# Nanobody replacements against a Streptomyces DUF6409 protein

A histidine on a strand, in the company of aromatic side chains and charged loops, marks the nanobody's site on this target, a DUF6409 family protein from Streptomyces. All structures and binding effects here are computed by a model, not measured.

Target sequence: MAIAVIPHPPNVLAAGTVVRCWHWVDGRNLGVRKAIVLGSYSVYDPAACYWMWFYTLGPASRDEHTVCHSFPREITTVGTVEDMSERMLAKIVAGLADFPEASAVRDRAAALADHLRKARLARRR

Starting nanobody (VHH): EVQLVESGGGLVQPGGSLRLSCAASDYIYRFSGLGWYRQAPGKGREFVAAIIQGDYLKYADSVKGRFTISRDNSKNTVYLQMNSLRAEDTAVYYCAALGSRYPGEPYWGQGTQVTVSS

Predicted starting complex, target first:
């Protein structure tokens, strides 16, 4: 039996990074989708596993499989939450409202949305 | 709730072999990661081997070429074949299973002792 060797990515992606990655649910690959990195964890290897919110599918939810584990293999970085519009940031905040484990990303998105709102209102004076 | 029960540990001479088993109470096909970790006295828990989604295999450098991880989905069991055992392999070996969705911590077994001694 041949044993596959998988290259590891050199860097750990920070919470708030926007990616395209494989959406795996219960052993099935549902395709490449946009996601936001919510965090990473391991017992002794922090690059071993991410948890990703596939935000285009709906609010963060364990029951609807919109927040899933992902391993650092087929990940393409496309941006961060700092690159999002005021409108999109509001959707991010709303989509994380009932998912307290992702409060760091939610609070960052809320602060960014507030900053953009204030800048927009200041231009209207 | 997922329960994991390890077995197959024991006392073995250097150069010997053991096969560890980890029986799961749920279908192992559904986990994003299935793996083995070990903890020697006075040390932190360290990664040994894993099967991750897409049937990719990972090994710690210290065990490559000597240990083989495998699974039998029909028996809901993960195996660790340990060959060419060394004294530094002495540890409690833990099975771990990581689901496809949050929450983030793996399910852990109780551990099985492996002792490599003359």
């Amino acid at each position: 039996m041949a044993i596959a060797v998988i290259p590891h990515p050199p860097n750990v992606l920070a919470a708030g990074t926007v990616v395209r990655c494989w959406h795996w649910v219960d052993g099935r690959n549902l395709g490449v989708r946009k996601a936001i990195v919510l965090g990473s964890y391991s017992v002794y290897d922090p690059a071993a596993c991410y948890w990703m919110w596939f935000y285009t599918l709906g609010p963060a939810s364990r029951d609807e499989h919109t927040v899933c584990h992902s391993f650092p293999r087929e990940i393409t970085t496309v941006g961060t939450v700092e690159d999002m519009s005021e409108r999109m940031l509001a959707k991010i905040v709303a989509g994380l409202a009932d998912f307290p484990e992702a409060s760091a990303v939610r609070d960052r998105a809320a602060a960014l949305a507030d900053h953009l709102r204030k800048a927009r209102l200041a231009r209207r004076r | 709730e997922v329960q994991l029960v390890e077995s197959g540990g024991g006392l073995v001479q250097p150069g010997g072999s053991l096969r560890l088993s980890c029986a799961a109470s749920d279908y192992i096909y559904r986990f994003s990661g299935l793996g083995w970790y070990r903890q020697a006295p006075g040390k932190g828990r360290e990664f040994v081997a894993a099967i991750i989604q897409g049937d990719y295999l990972k090994y710690a450098d210290s065990v490559k070429g000597r240990f083989t991880i495998s699974r039998d989905n029909s028996k809901n069991t993960v195996y660790l074949q340990m060959n060419s055992l060394r004294a530094e392999d002495t540890a409690v070996y833990y099975c771990a299973a990581l689901g496809s969705r949050y929450p983030g911590e793996p399910y852990w077994g109780q551990g099985t002792q492996v002792t490599v001694s003359s």

Numbering is sequential along each chain, not an antibody scheme. Initially, the binder's CDR3 hydrogen-bonds to that histidine, H69, while CDR2 lies against target W24, F71 and R73. Each mutant is built on and compared with the incumbent, the best design so far.

## Mutant 1: G104S

In CDR3, G104 hydrogen-bonds through its backbone to target Y41. Against the incumbent, G104S is predicted stronger and is carried forward. The serine only grazes Y41, while binder Q53 gains a hydrogen bond to target E74. These contacts do not clearly explain the gain.

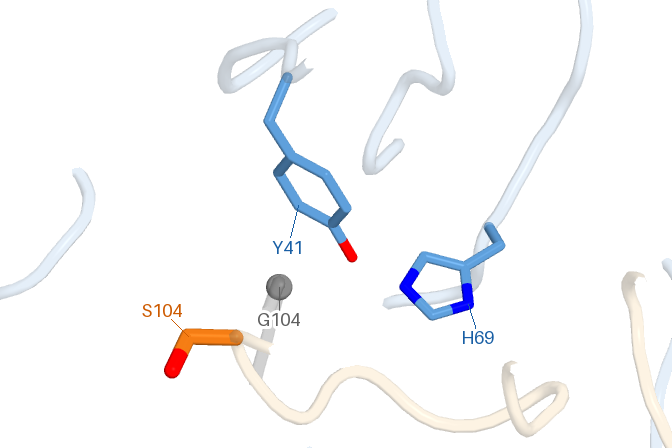
G104S near target Y41 and H69, with the old side chain gray, the new one orange and target residues blue. Throughout, dashed lines are the polar contacts of just the one model drawn; a bond that most other predictions lack is treated as absent in the text.

## Mutant 2: L98M and S100W

In CDR3, L98 rests against target V43, Y44, C49 and H69, and S100 hydrogen-bonds to the backbones of target D26 and H69. The predicted binding call is a loss. M98 reaches target Y41 and F71 but leaves V43 and Y44; W100 trades the D26 bond for packing against target V25, D26, H65 and C68. The pose shifts, perhaps to accommodate the indole, though either replacement could be responsible.

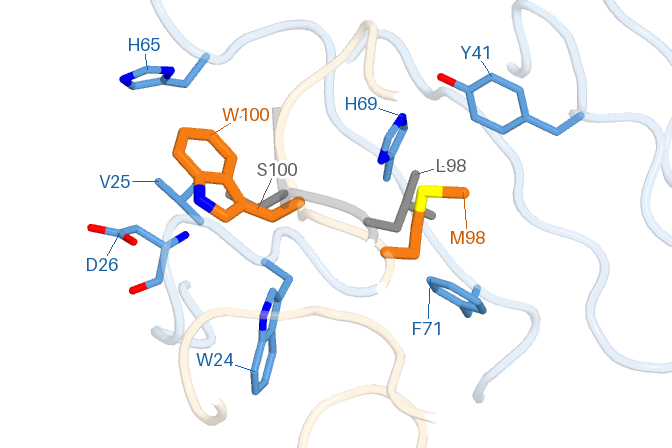
L98M and S100W with target W24, V25, D26, Y41, H65, H69 and F71.

## Mutant 3: Y56D

Y56 in CDR2 lies against target R73 and hydrogen-bonds to it. With Y56D, modelled binding drops. The aspartate keeps contact and forms a salt bridge with R73, but binder Q53 loses its bond to target E74. A broad ring may suit this arginine better than an added charge.

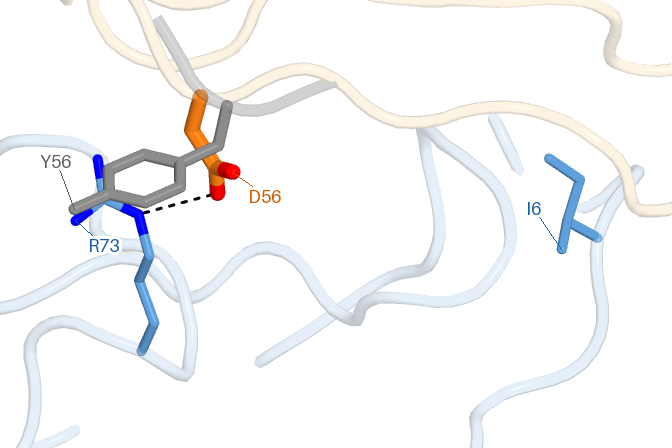
Y56D with target I6 and R73.

## Mutant 4: G33F

G33 in CDR1 makes a backbone hydrogen bond to target Y44. G33F is computed to be stronger than the incumbent and is kept. The ring meets target V43, Y44 and F71, probably filling hydrophobic space that glycine leaves empty. Binder S32 now touches target W24, and the binder's I52 and Q53 gain backbone hydrogen bonds to target R73 and W24 respectively, although framework packing against Y44 is lost.

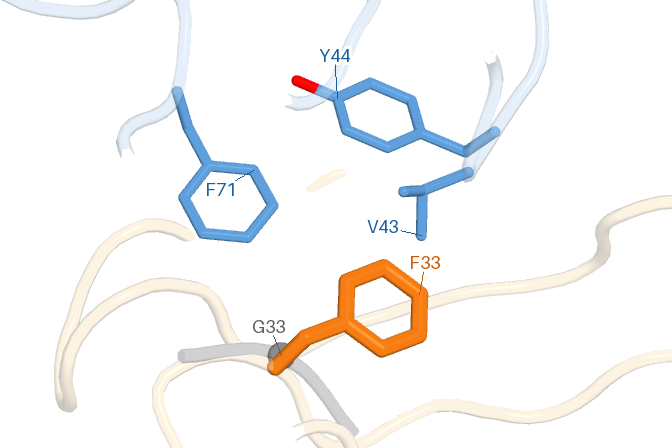
G33F with target V43, Y44 and F71.

## Mutant 5: Q53R and G99T

Q53 in CDR2 contacts target W24 and F71; G99 in CDR3 bonds through its backbone to target H69. The model's call for the pair is a loss. T99 keeps that bond, and R53 adds a hydrogen bond to H69's backbone and a salt bridge with target E74. However, binder I52 and D55 lose their polar links to target R73, which may outweigh the additions.

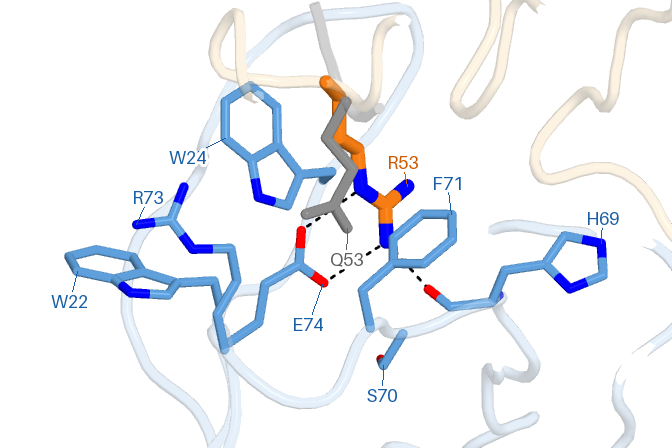
Q53R with target residues including W24, H69, F71, R73 and E74.

## Mutant 6: S104G

Binder S104 only brushes target Y41 and H69. On reverting it to glycine, predicted binding holds about steady, and the incumbent retains serine. The backbone bond to Y41 returns, and framework Y37 meets target V43 and Y44. Serine's earlier advantage seems to depend on its surroundings.

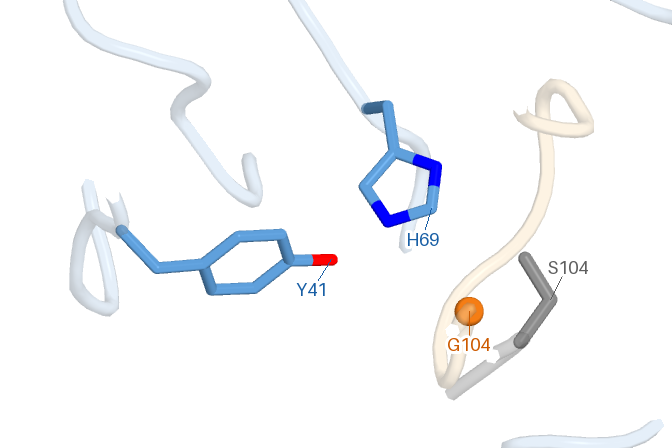
S104G with target Y41 and H69.

## Mutant 7: D55E

D55 in CDR2 forms a salt bridge with target R73. Relative to the incumbent, D55E is predicted weaker. Glutamate hardly contacts R73, and binder I52 loses its backbone bond to that arginine. With the charge unchanged, the extra methylene probably misplaces the carboxylate.

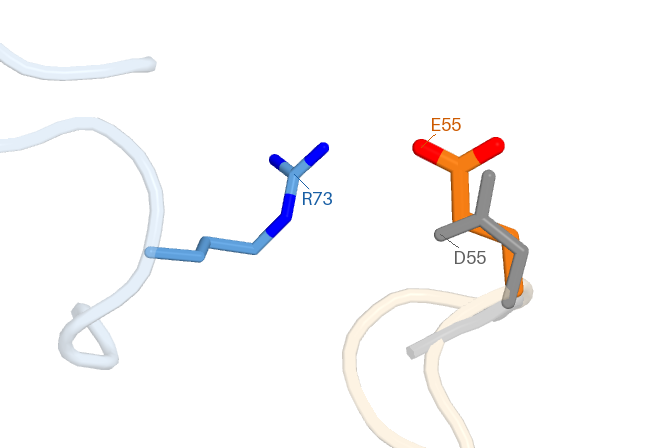
D55E with target R73.

## Mutant 8: I28T

I28 in CDR1 has no consistent contact with the target. The computed call for I28T is a large loss. Threonine has none either, yet binder S32, I52 and Q53 lose links to target W24 and R73. Isoleucine may support the loop's shape from within, a job that a smaller, polar residue would do poorly.

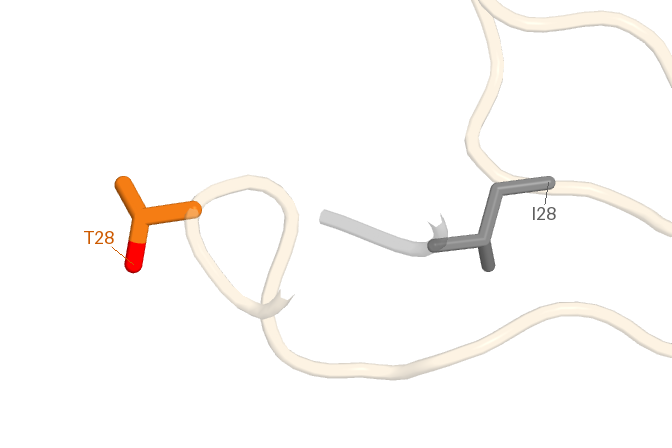
I28T, with the old binder laid onto the new pose and no target residue close enough to draw.

## Mutant 9: Y29L and Y56M

Y29 in CDR1 skims target W24, D26 and G27, while binder Y56 leans on target R73. With both replaced, binding falls, per the model. Leucine and methionine keep the same partners, so the contacts leave this result unexplained.

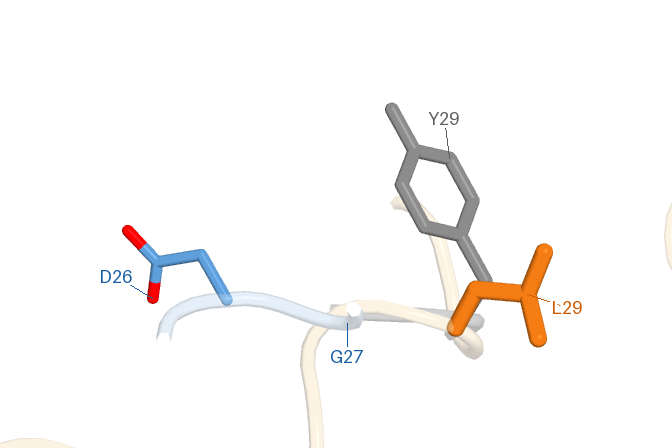
Y29L with target D26 and G27.

## Mutant 10: S32V

S32 in CDR1 sits against target W24 and F71. S32V is expected to bind more weakly than the incumbent. Valine retains only F71, and CDR2 loses its backbone bonds to target W24 and R73 along with the D55 salt bridge. A branched side chain may crowd this junction.

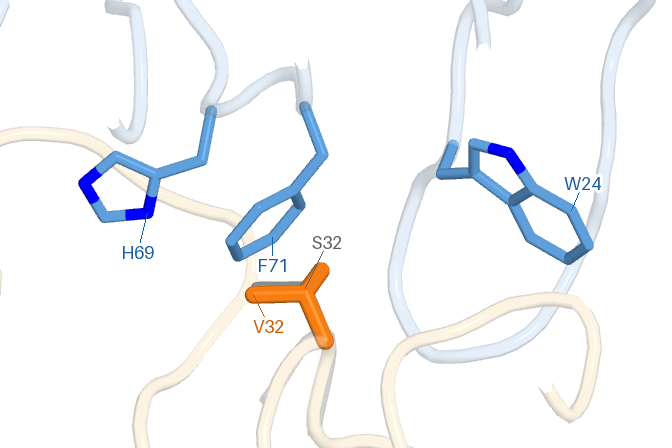
S32V with target W24, H69 and F71.

## Mutant 11: Q53G

Binder Q53 nestles against target W24 and F71, with a backbone bond to W24. The predicted call for Q53G is a large loss. The model cannot place this mutant reliably, so its contacts are unknown. Glycine removes the packing side chain and may also loosen CDR2.

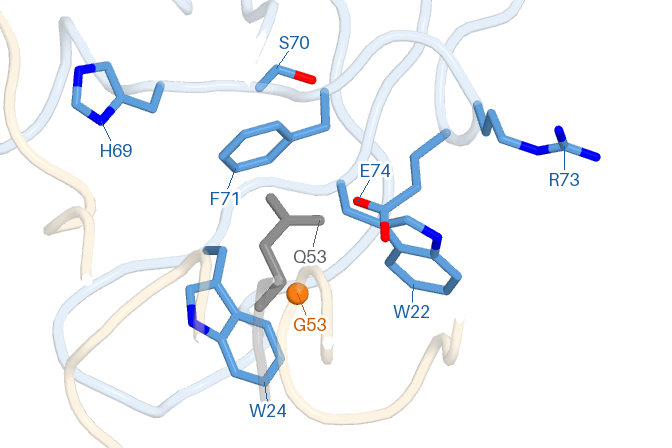
Q53G with target residues including W24, F71 and R73.

## Mutant 12: F31H

F31 in CDR1 makes only glancing contact with target W24. With F31H, modelled binding drops sharply. No dependable pose emerges. Since phenylalanine touches so little of the target, its role may be to organize the binder's own loops.

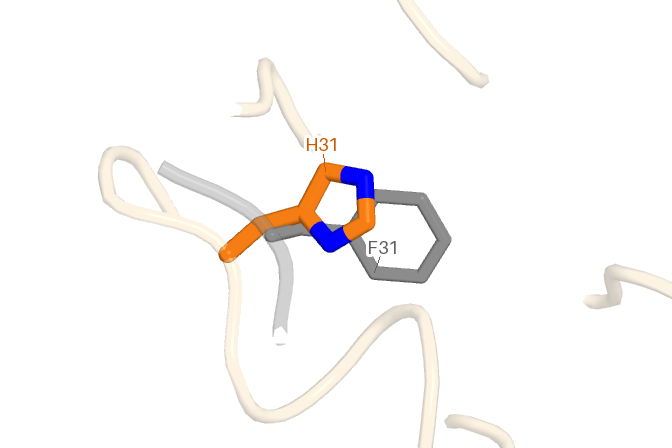
F31H, with no target residue close enough to draw.

## Mutant 13: P103S and P106F

These CDR3 prolines touch the target at R62 and I3 respectively. The pair is predicted stronger than the incumbent, and both replacements are kept. S103 hydrogen-bonds to R62's backbone and to target D63, while F106 merely grazes target Y41 and V43. Binder R101 and Y102 gain contacts, though F33, G99 and S100 each give some up. Serine offers an amide hydrogen and a hydroxyl that proline lacks, a plausible benefit, but neither replacement is tested alone.

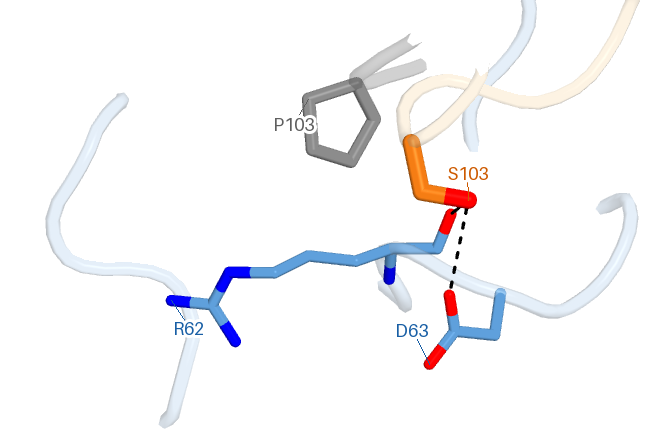
P103S with target R62 and D63.

## Mutant 14: F31I

Binder F31 still only brushes target W24. The model's call for F31I is a large loss. Isoleucine makes no lasting target contact, the pose moves, and binder S32 and Q53 lose links to W24. Taken with F31H, this suggests that the loop needs phenylalanine's combination of shape and hydrophobicity.

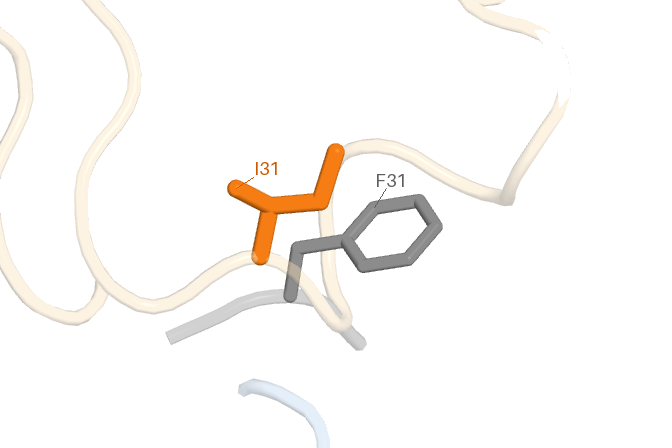
F31I, with no target residue near enough to show.

## Mutant 15: S32R and S100T

Both binder serines touch target W24, and S100 also hydrogen-bonds to target D26 and H69. With these replacements, predicted binding drops. R32 gains a salt bridge with target E74, while T100 meets target H65 and C68 but loses the D26 bonds. CDR2 sheds the same polar links as with S32V, hinting at crowding around position 32, although the two effects cannot be separated.

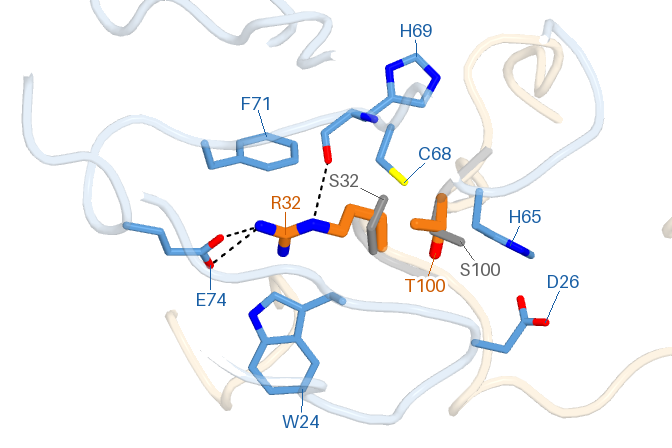
S100T and S32R with target W24, D26, H65, C68, H69, F71 and E74.

## Mutant 16: D55W and Y56L

Both CDR2 residues engage target R73, D55 by charge and Y56 by packing. Against the incumbent, the pair is computed to be far weaker. The model finds no trustworthy placement. Removing the acid and the tyrosine together probably leaves R73 without suitable partners.

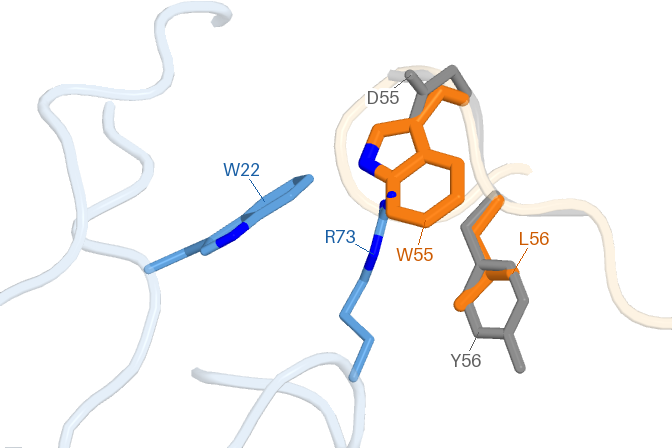
D55W and Y56L, laid onto the earlier design's pose, with target W22 and R73.

## What this target wants from a binder

The best design is mutant 13, carrying G33F, P103S, G104S and P106F. It is predicted to bind far better than the start, with moderate confidence in the modelled interface.

Final sequence: EVQLVESGGGLVQPGGSLRLSCAASDYIYRFSFLGWYRQAPGKGREFVAAIIQGDYLKYADSVKGRFTISRDNSKNTVYLQMNSLRAEDTAVYYCAALGSRYSSEFYWGQGTQVTVSS

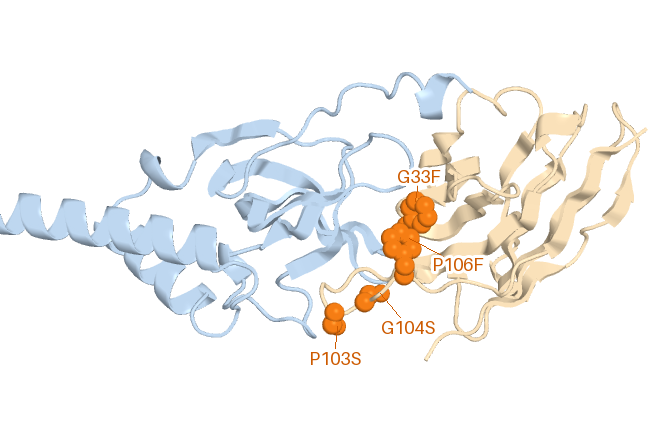
The final complex, with the target pale blue, the binder pale orange and side chains that differ from the start as orange spheres.

Around target W24 and F71, the predictions favor a binder with phenylalanine at 33, a small serine at 32, and I52 and Q53 supplying both packing and backbone hydrogen bonds. At target R73, they favor a short acid at binder position 55 beside tyrosine at 56.

In CDR3, the favored design uses L98 against target H69, a small S100 bonding to target D26 and H69, R101 pairing with D26, and aromatic Y102 against target W51, V67 and F99. The binder's S103 and F106 are supported only as a pair, and position 104 accepts serine or glycine about equally when tested alongside F33.

The predictions argue against disturbing binder I28 or F31, however little they touch the target, and against enlarging the serines at 32 and 100, though the latter is changed only in paired replacements. They also discourage trading existing contacts for new salt bridges: both mutants that reach target E74 with arginine lose CDR2's polar links to target R73 and are predicted to bind more weakly.